# Substitutions in a minibinder against a Turicibacter DUF960 protein

The target is a DUF960 domain-containing protein from Turicibacter.

Target sequence: MQRYITSGVNEQISIDIQLFCWYCYEVVKATGKYDYLQVFELKTVGEDTQQIEHRQEVPEYNQVYQLKSINPIEQKIFIIDEGEYATMLLAEEY

Starting binder: QEFKIIKVKDVDDPNLHIVGALFDDGGVIAITLYYNEKTGKLEFTLFYDGRYFELKSIEDIEEVAKKNGISEEDKKVAEKAFKKVVKYWEENQ

This is the structural model for those sequences.
């Protein structure tokens, strides 16, 4: 399966966060119980922590992670799974 | 130790290849390879403890580890990740 990112993701989301979100998606996909739309809510916690909430609607799944980050960001991103490929994009690009 | 290899393409830059090796054992250590097929340029970064470090080769990990207080255990993880991303890249050319 081929993975794509948009220019918006490339410009706004640091590679560590991108890789982590892809990893979270792969974990859920491996269960066989995954939705075509994967949602990642990115929030700042304190001065140096990136919170990432990974969720999907069907079946319902929610996990929250906290990572060290010099530049935490507020953003919402999606991974859309279309079978042969998946694309990471900003929610505003949907 | 488990590594996840993730290959990604930029929708707007067909010449750029991005391959990450991610280790997740309560914290994130990642090595990312960037290759531009138009220029032939190959670049690496280490992500550790919320920080990025540019690498020219695997030998740079030793220097980064000394300067930044990275444990011997985490240094070895980063070195393994570097080898895995390079191996993946060489095998998938």

All structures and binding effects described here come from computation, not measurement.

## Step 1: V8L

V8, in the binder's first strand, packs against target R3 and W22. Leucine brings a large gain in predicted binding and is carried forward. L8 keeps the same partners, and its longer side chain may fit them better in this background.

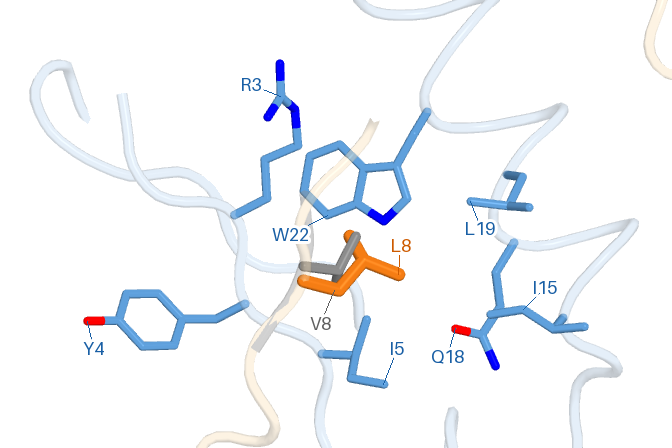
V8L near target R3, L19 and W22, with the old side chain gray, the new one orange and target residues blue. These views use one predicted model apiece and draw its polar contacts as dashes; the text goes by what most predictions agree on, which may be fewer bonds.

## Step 2: K9P

Binder K9 rests on target Y4 and forms backbone hydrogen bonds with R3 and I5. Predicted binding is sharply reduced, and no reliable bound arrangement emerges. Proline lacks an amide hydrogen, so it probably disrupts this strand pairing.

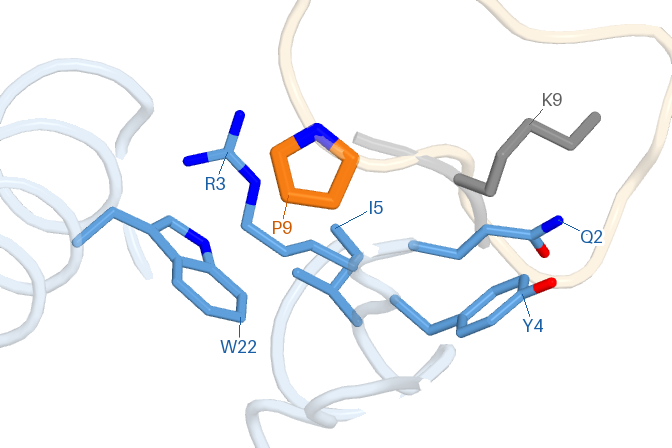
K9P beside target R3, Y4 and I5.

## Step 3: K9Y/L22K

Tyrosine replaces the same strand-pairing lysine, while lysine replaces binder L22, which contacts target helix residues L19 and Y23. The result is a large predicted loss, again without a dependable complex. A charge against that hydrophobic surface could be costly, but neither substitution is tested alone.

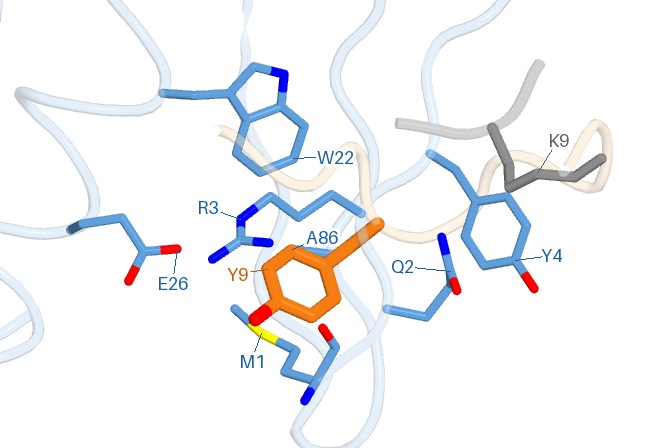
K9Y, with the variant overlaid on the earlier design's pose, near target Q2, R3 and Y4.

## Step 4: G26S

G26, in the binder's third strand, has no consistent target contact. Predicted binding is essentially unchanged, and L8 remains the only substitution retained. Serine merely grazes target L67, apparently adding little.

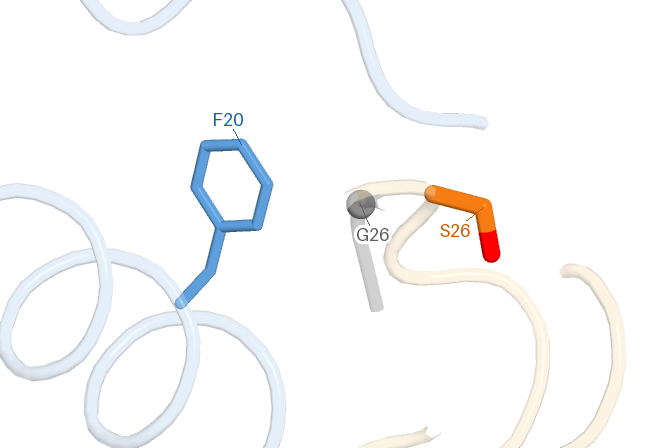
G26S near target F20.

## Step 5: V11K/Y88F

Binder loop residue V11 contacts target Y4, I5 and T6 and shares a backbone hydrogen bond with I5. Y88, in the binder's second helix, has no stable target contact. Together the substitutions greatly improve predicted binding, and both are kept.

K11 preserves the backbone bond and the Y4 contact, while F88 stays off the interface. Binder G26 gains a backbone bond to target K68, and binder D49 loses its salt bridge to that residue. The gain cannot be assigned to either substitution individually.

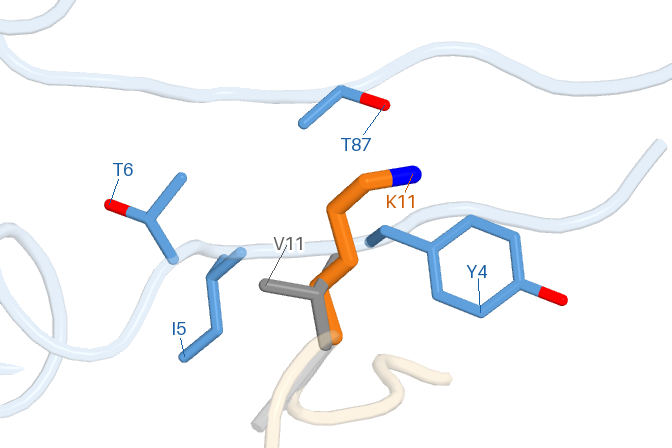
V11K beside target Y4, I5, T6 and T87.

## Step 6: K80E

K80 also lies in the binder's second helix, without a persistent target partner. Reversing its charge leaves predicted binding about the same, and the change is not adopted. E80 likewise stays clear of the target, which probably explains the indifference.

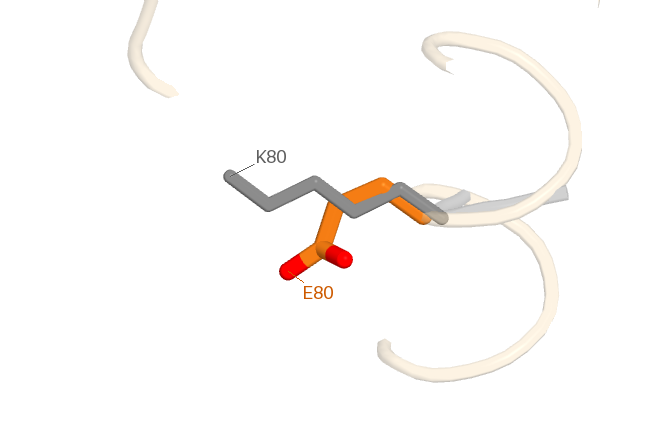
K80E, with no target residue near enough to draw.

## Step 7: F47Q

F47, in the binder's fourth strand, lies against target S14, I15 and D16. Predicted binding is comparable to that of the best design so far, which keeps phenylalanine. Q47 contacts only D16, suggesting that the ring is dispensable.

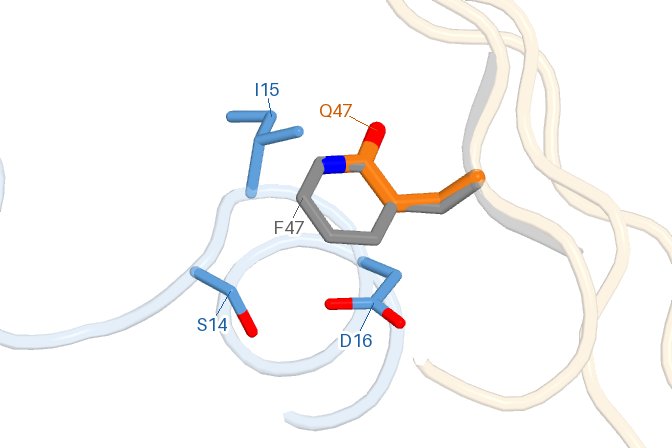
F47Q beside target S14, I15 and D16.

## Step 8: L22F

In the best design so far, binder L22 meets target L19, F20 and Y23 from the second strand. Phenylalanine causes a large predicted loss. It retains L19 and Y23 but not F20, and backbone bonds from binder D49 and G50 to target I70 and N71 disappear. The rigid ring may fit poorly enough to disturb neighboring contacts.

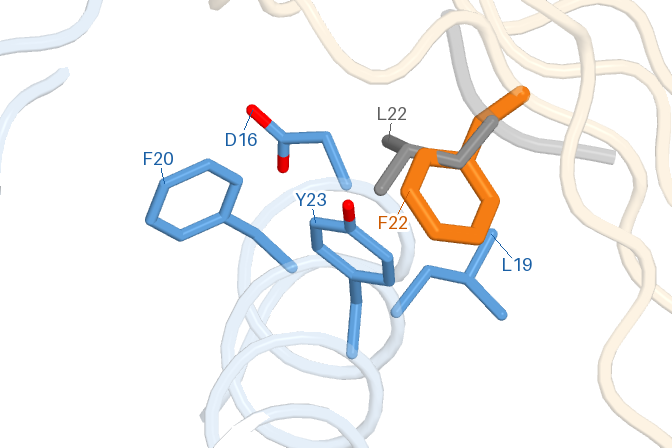
L22F against target L19, F20 and Y23.

## Step 9: D12E

Binder loop residue D12 hydrogen-bonds to target S7, including its backbone. Lengthening the acid has no clear effect on predicted binding, so aspartate stays. E12 loses the bond to the backbone but still bonds to S7, which may suffice.

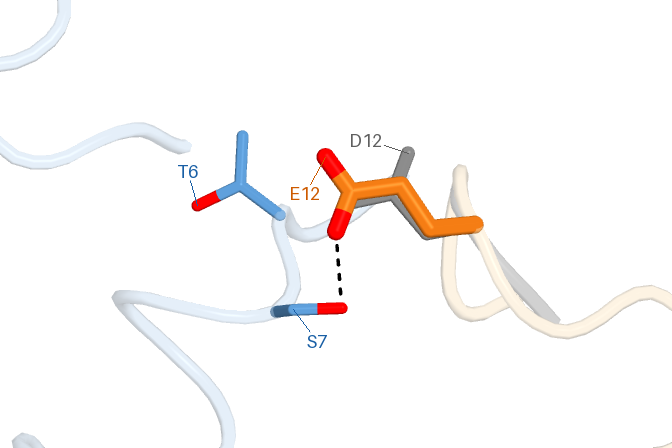
D12E near target T6 and S7.

## Step 10: F47Y

This substitution adds a hydroxyl to the binder ring that contacts target S14, I15 and D16. Predicted binding holds level, and the variant is set aside. Y47 keeps the same partners, and together with F47Q it suggests a tolerant position.

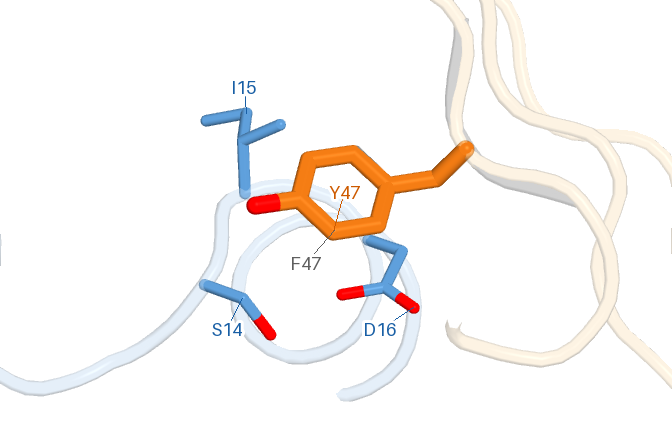
F47Y beside target S14, I15 and D16.

## Step 11: D24P

Binder D24 sits in a loop against target F20. Proline improves predicted binding and joins the best design so far. P24 has no regular target contact, while binder I6 trades target Y23 for R3 and binder D10 switches its hydrogen bond from target N10 to S7. Stiffening the loop, or removing a charge beside an aromatic ring, could account for the gain.

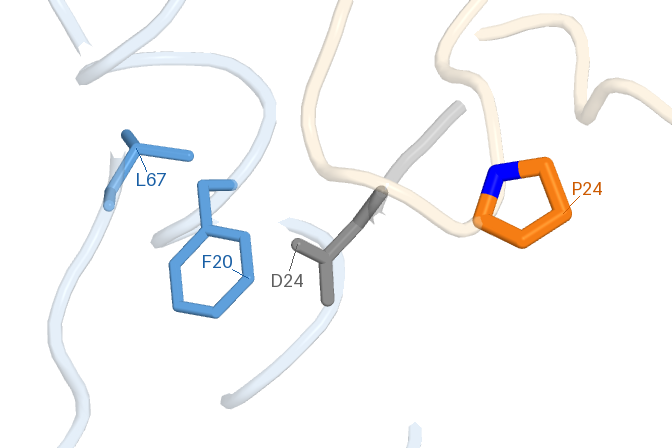
D24P near target F20 and L67.

## Step 12: L8V

This reverses the first substitution, shortening the binder side chain that touches target R3 and W22. Predicted binding is about unchanged, and leucine is retained. V8 now contacts R3, Y4 and I5 of the target. Leucine's earlier advantage seems to depend on the rest of the binder, though the contacts do not show why.

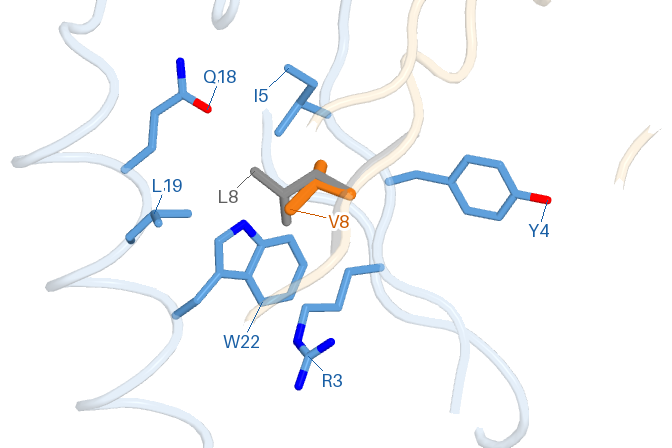
L8V near target R3, Y4, I5 and W22.

## Step 13: G20S

G20, in the binder's second strand, only brushes target L19. Predicted binding falls steeply with serine. S20 contacts target I15, while binder K4 loses its salt bridge to target E26 and binder L16 leaves target N10. Glycine may allow a close approach to the target helix that even a small side chain hinders.

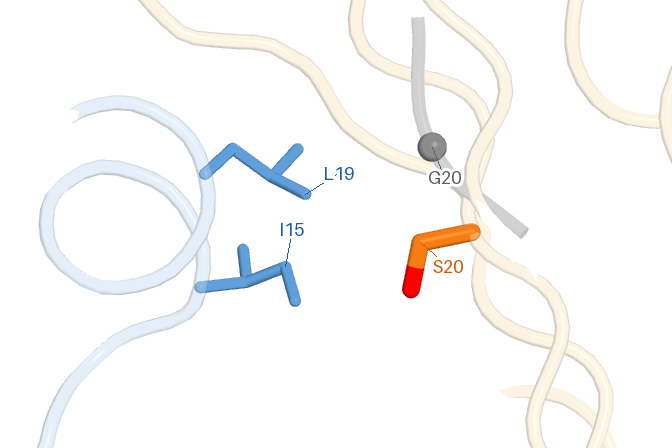
G20S beside target I15 and L19.

## Step 14: D10Y/F47M

Binder D10 hydrogen-bonds to target S7, and binder F47 now contacts target I15 and D16. The pair reduces predicted binding and is discarded. Y10 moves to target I5 and N10, hydrogen-bonding to the latter, while M47 keeps the phenylalanine's partners. The salt bridge from binder K4 to target E26 is lost. Earlier tolerance at position 47 points toward D10Y as the cause, without proving it.

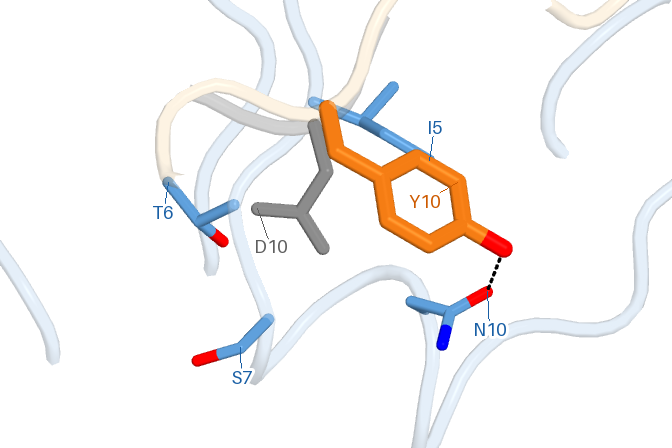
D10Y near target I5, S7 and N10.

## Step 15: A21D

A21, in the binder's second strand, makes marginal contact with target L19. A large predicted loss follows. D21 is equally marginal, but the binder shifts: its K4 loses target Y23 and E26, and its I6 loses L19. Aspartate is poorly suited to strands and may act by distorting the binder's sheet.

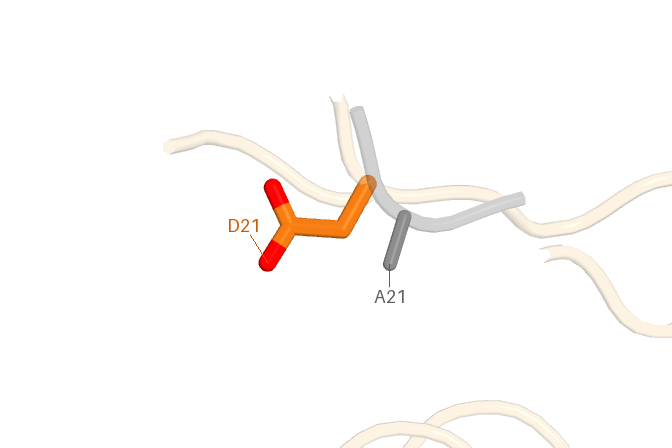
A21D, with no target residue close enough to show.

## Step 16: G20F/A21K

Both binder residues touch target L19 only lightly. Replacing them together strongly reduces predicted binding. F20 of the binder packs against L19 and K21 makes no lasting contact, while binder K4 and I6 lose the same partners as with A21D. Crowding is a plausible cause, consistent with the single substitutions at both positions, but the two effects cannot be separated.

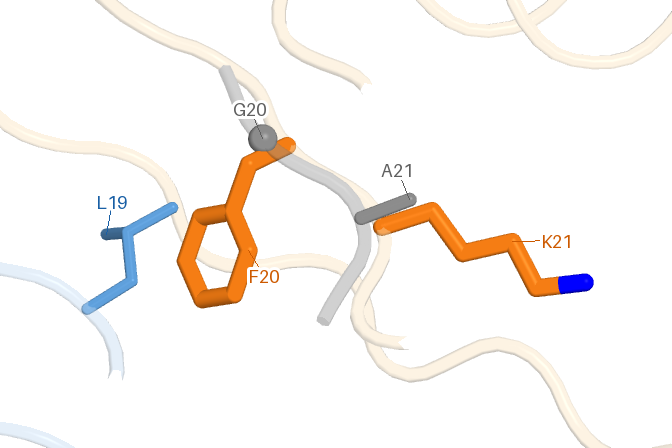
G20F/A21K beside target L19.

## What the predictions favor

The best design overall is the one from step 11, carrying V8L/V11K/D24P/Y88F. Its predicted binding is greatly improved over the start, and its interface is modelled with confidence.

Final binder: QEFKIIKLKDKDDPNLHIVGALFPDGGVIAITLYYNEKTGKLEFTLFYDGRYFELKSIEDIEEVAKKNGISEEDKKVAEKAFKKVVKFWEENQ

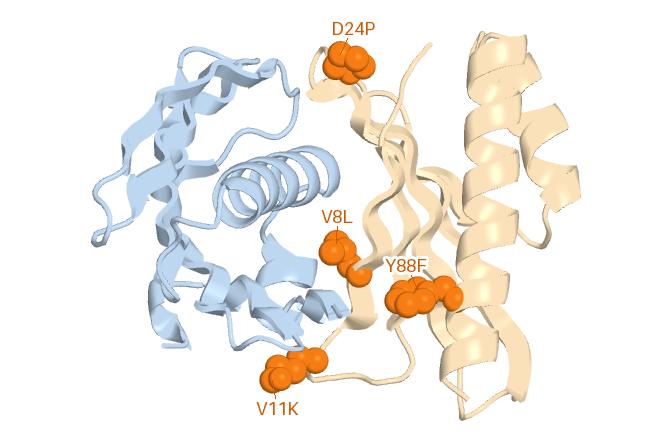
The final complex, with the target pale blue, the binder pale orange and side chains that differ from the start as orange spheres.

The predictions favor a binder that pairs backbone to backbone with target R3 to I5, through binder K7, K9 and K11. Position 9 needs a backbone able to make these bonds, so proline should be avoided there. Beside this strand, binder D10 and D12 supply polar partners for target S7, with glutamate tolerated at 12.

The target helix bearing L19, W22 and Y23 is best met by aliphatic side chains: binder I6, leucine or valine at 8, and leucine rather than phenylalanine at 22. Binder K4 adds a salt bridge to target E26, which several variants with reduced predicted binding lose. Positions 20 and 21 do best as glycine and alanine, since every larger replacement tried accompanies a large predicted loss.

Away from these contacts, proline is favored over aspartate at binder position 24, and K11 and F88 are supported as a pair. Positions 26, 47 and 80 accept the single substitutions tried, with no predicted gain.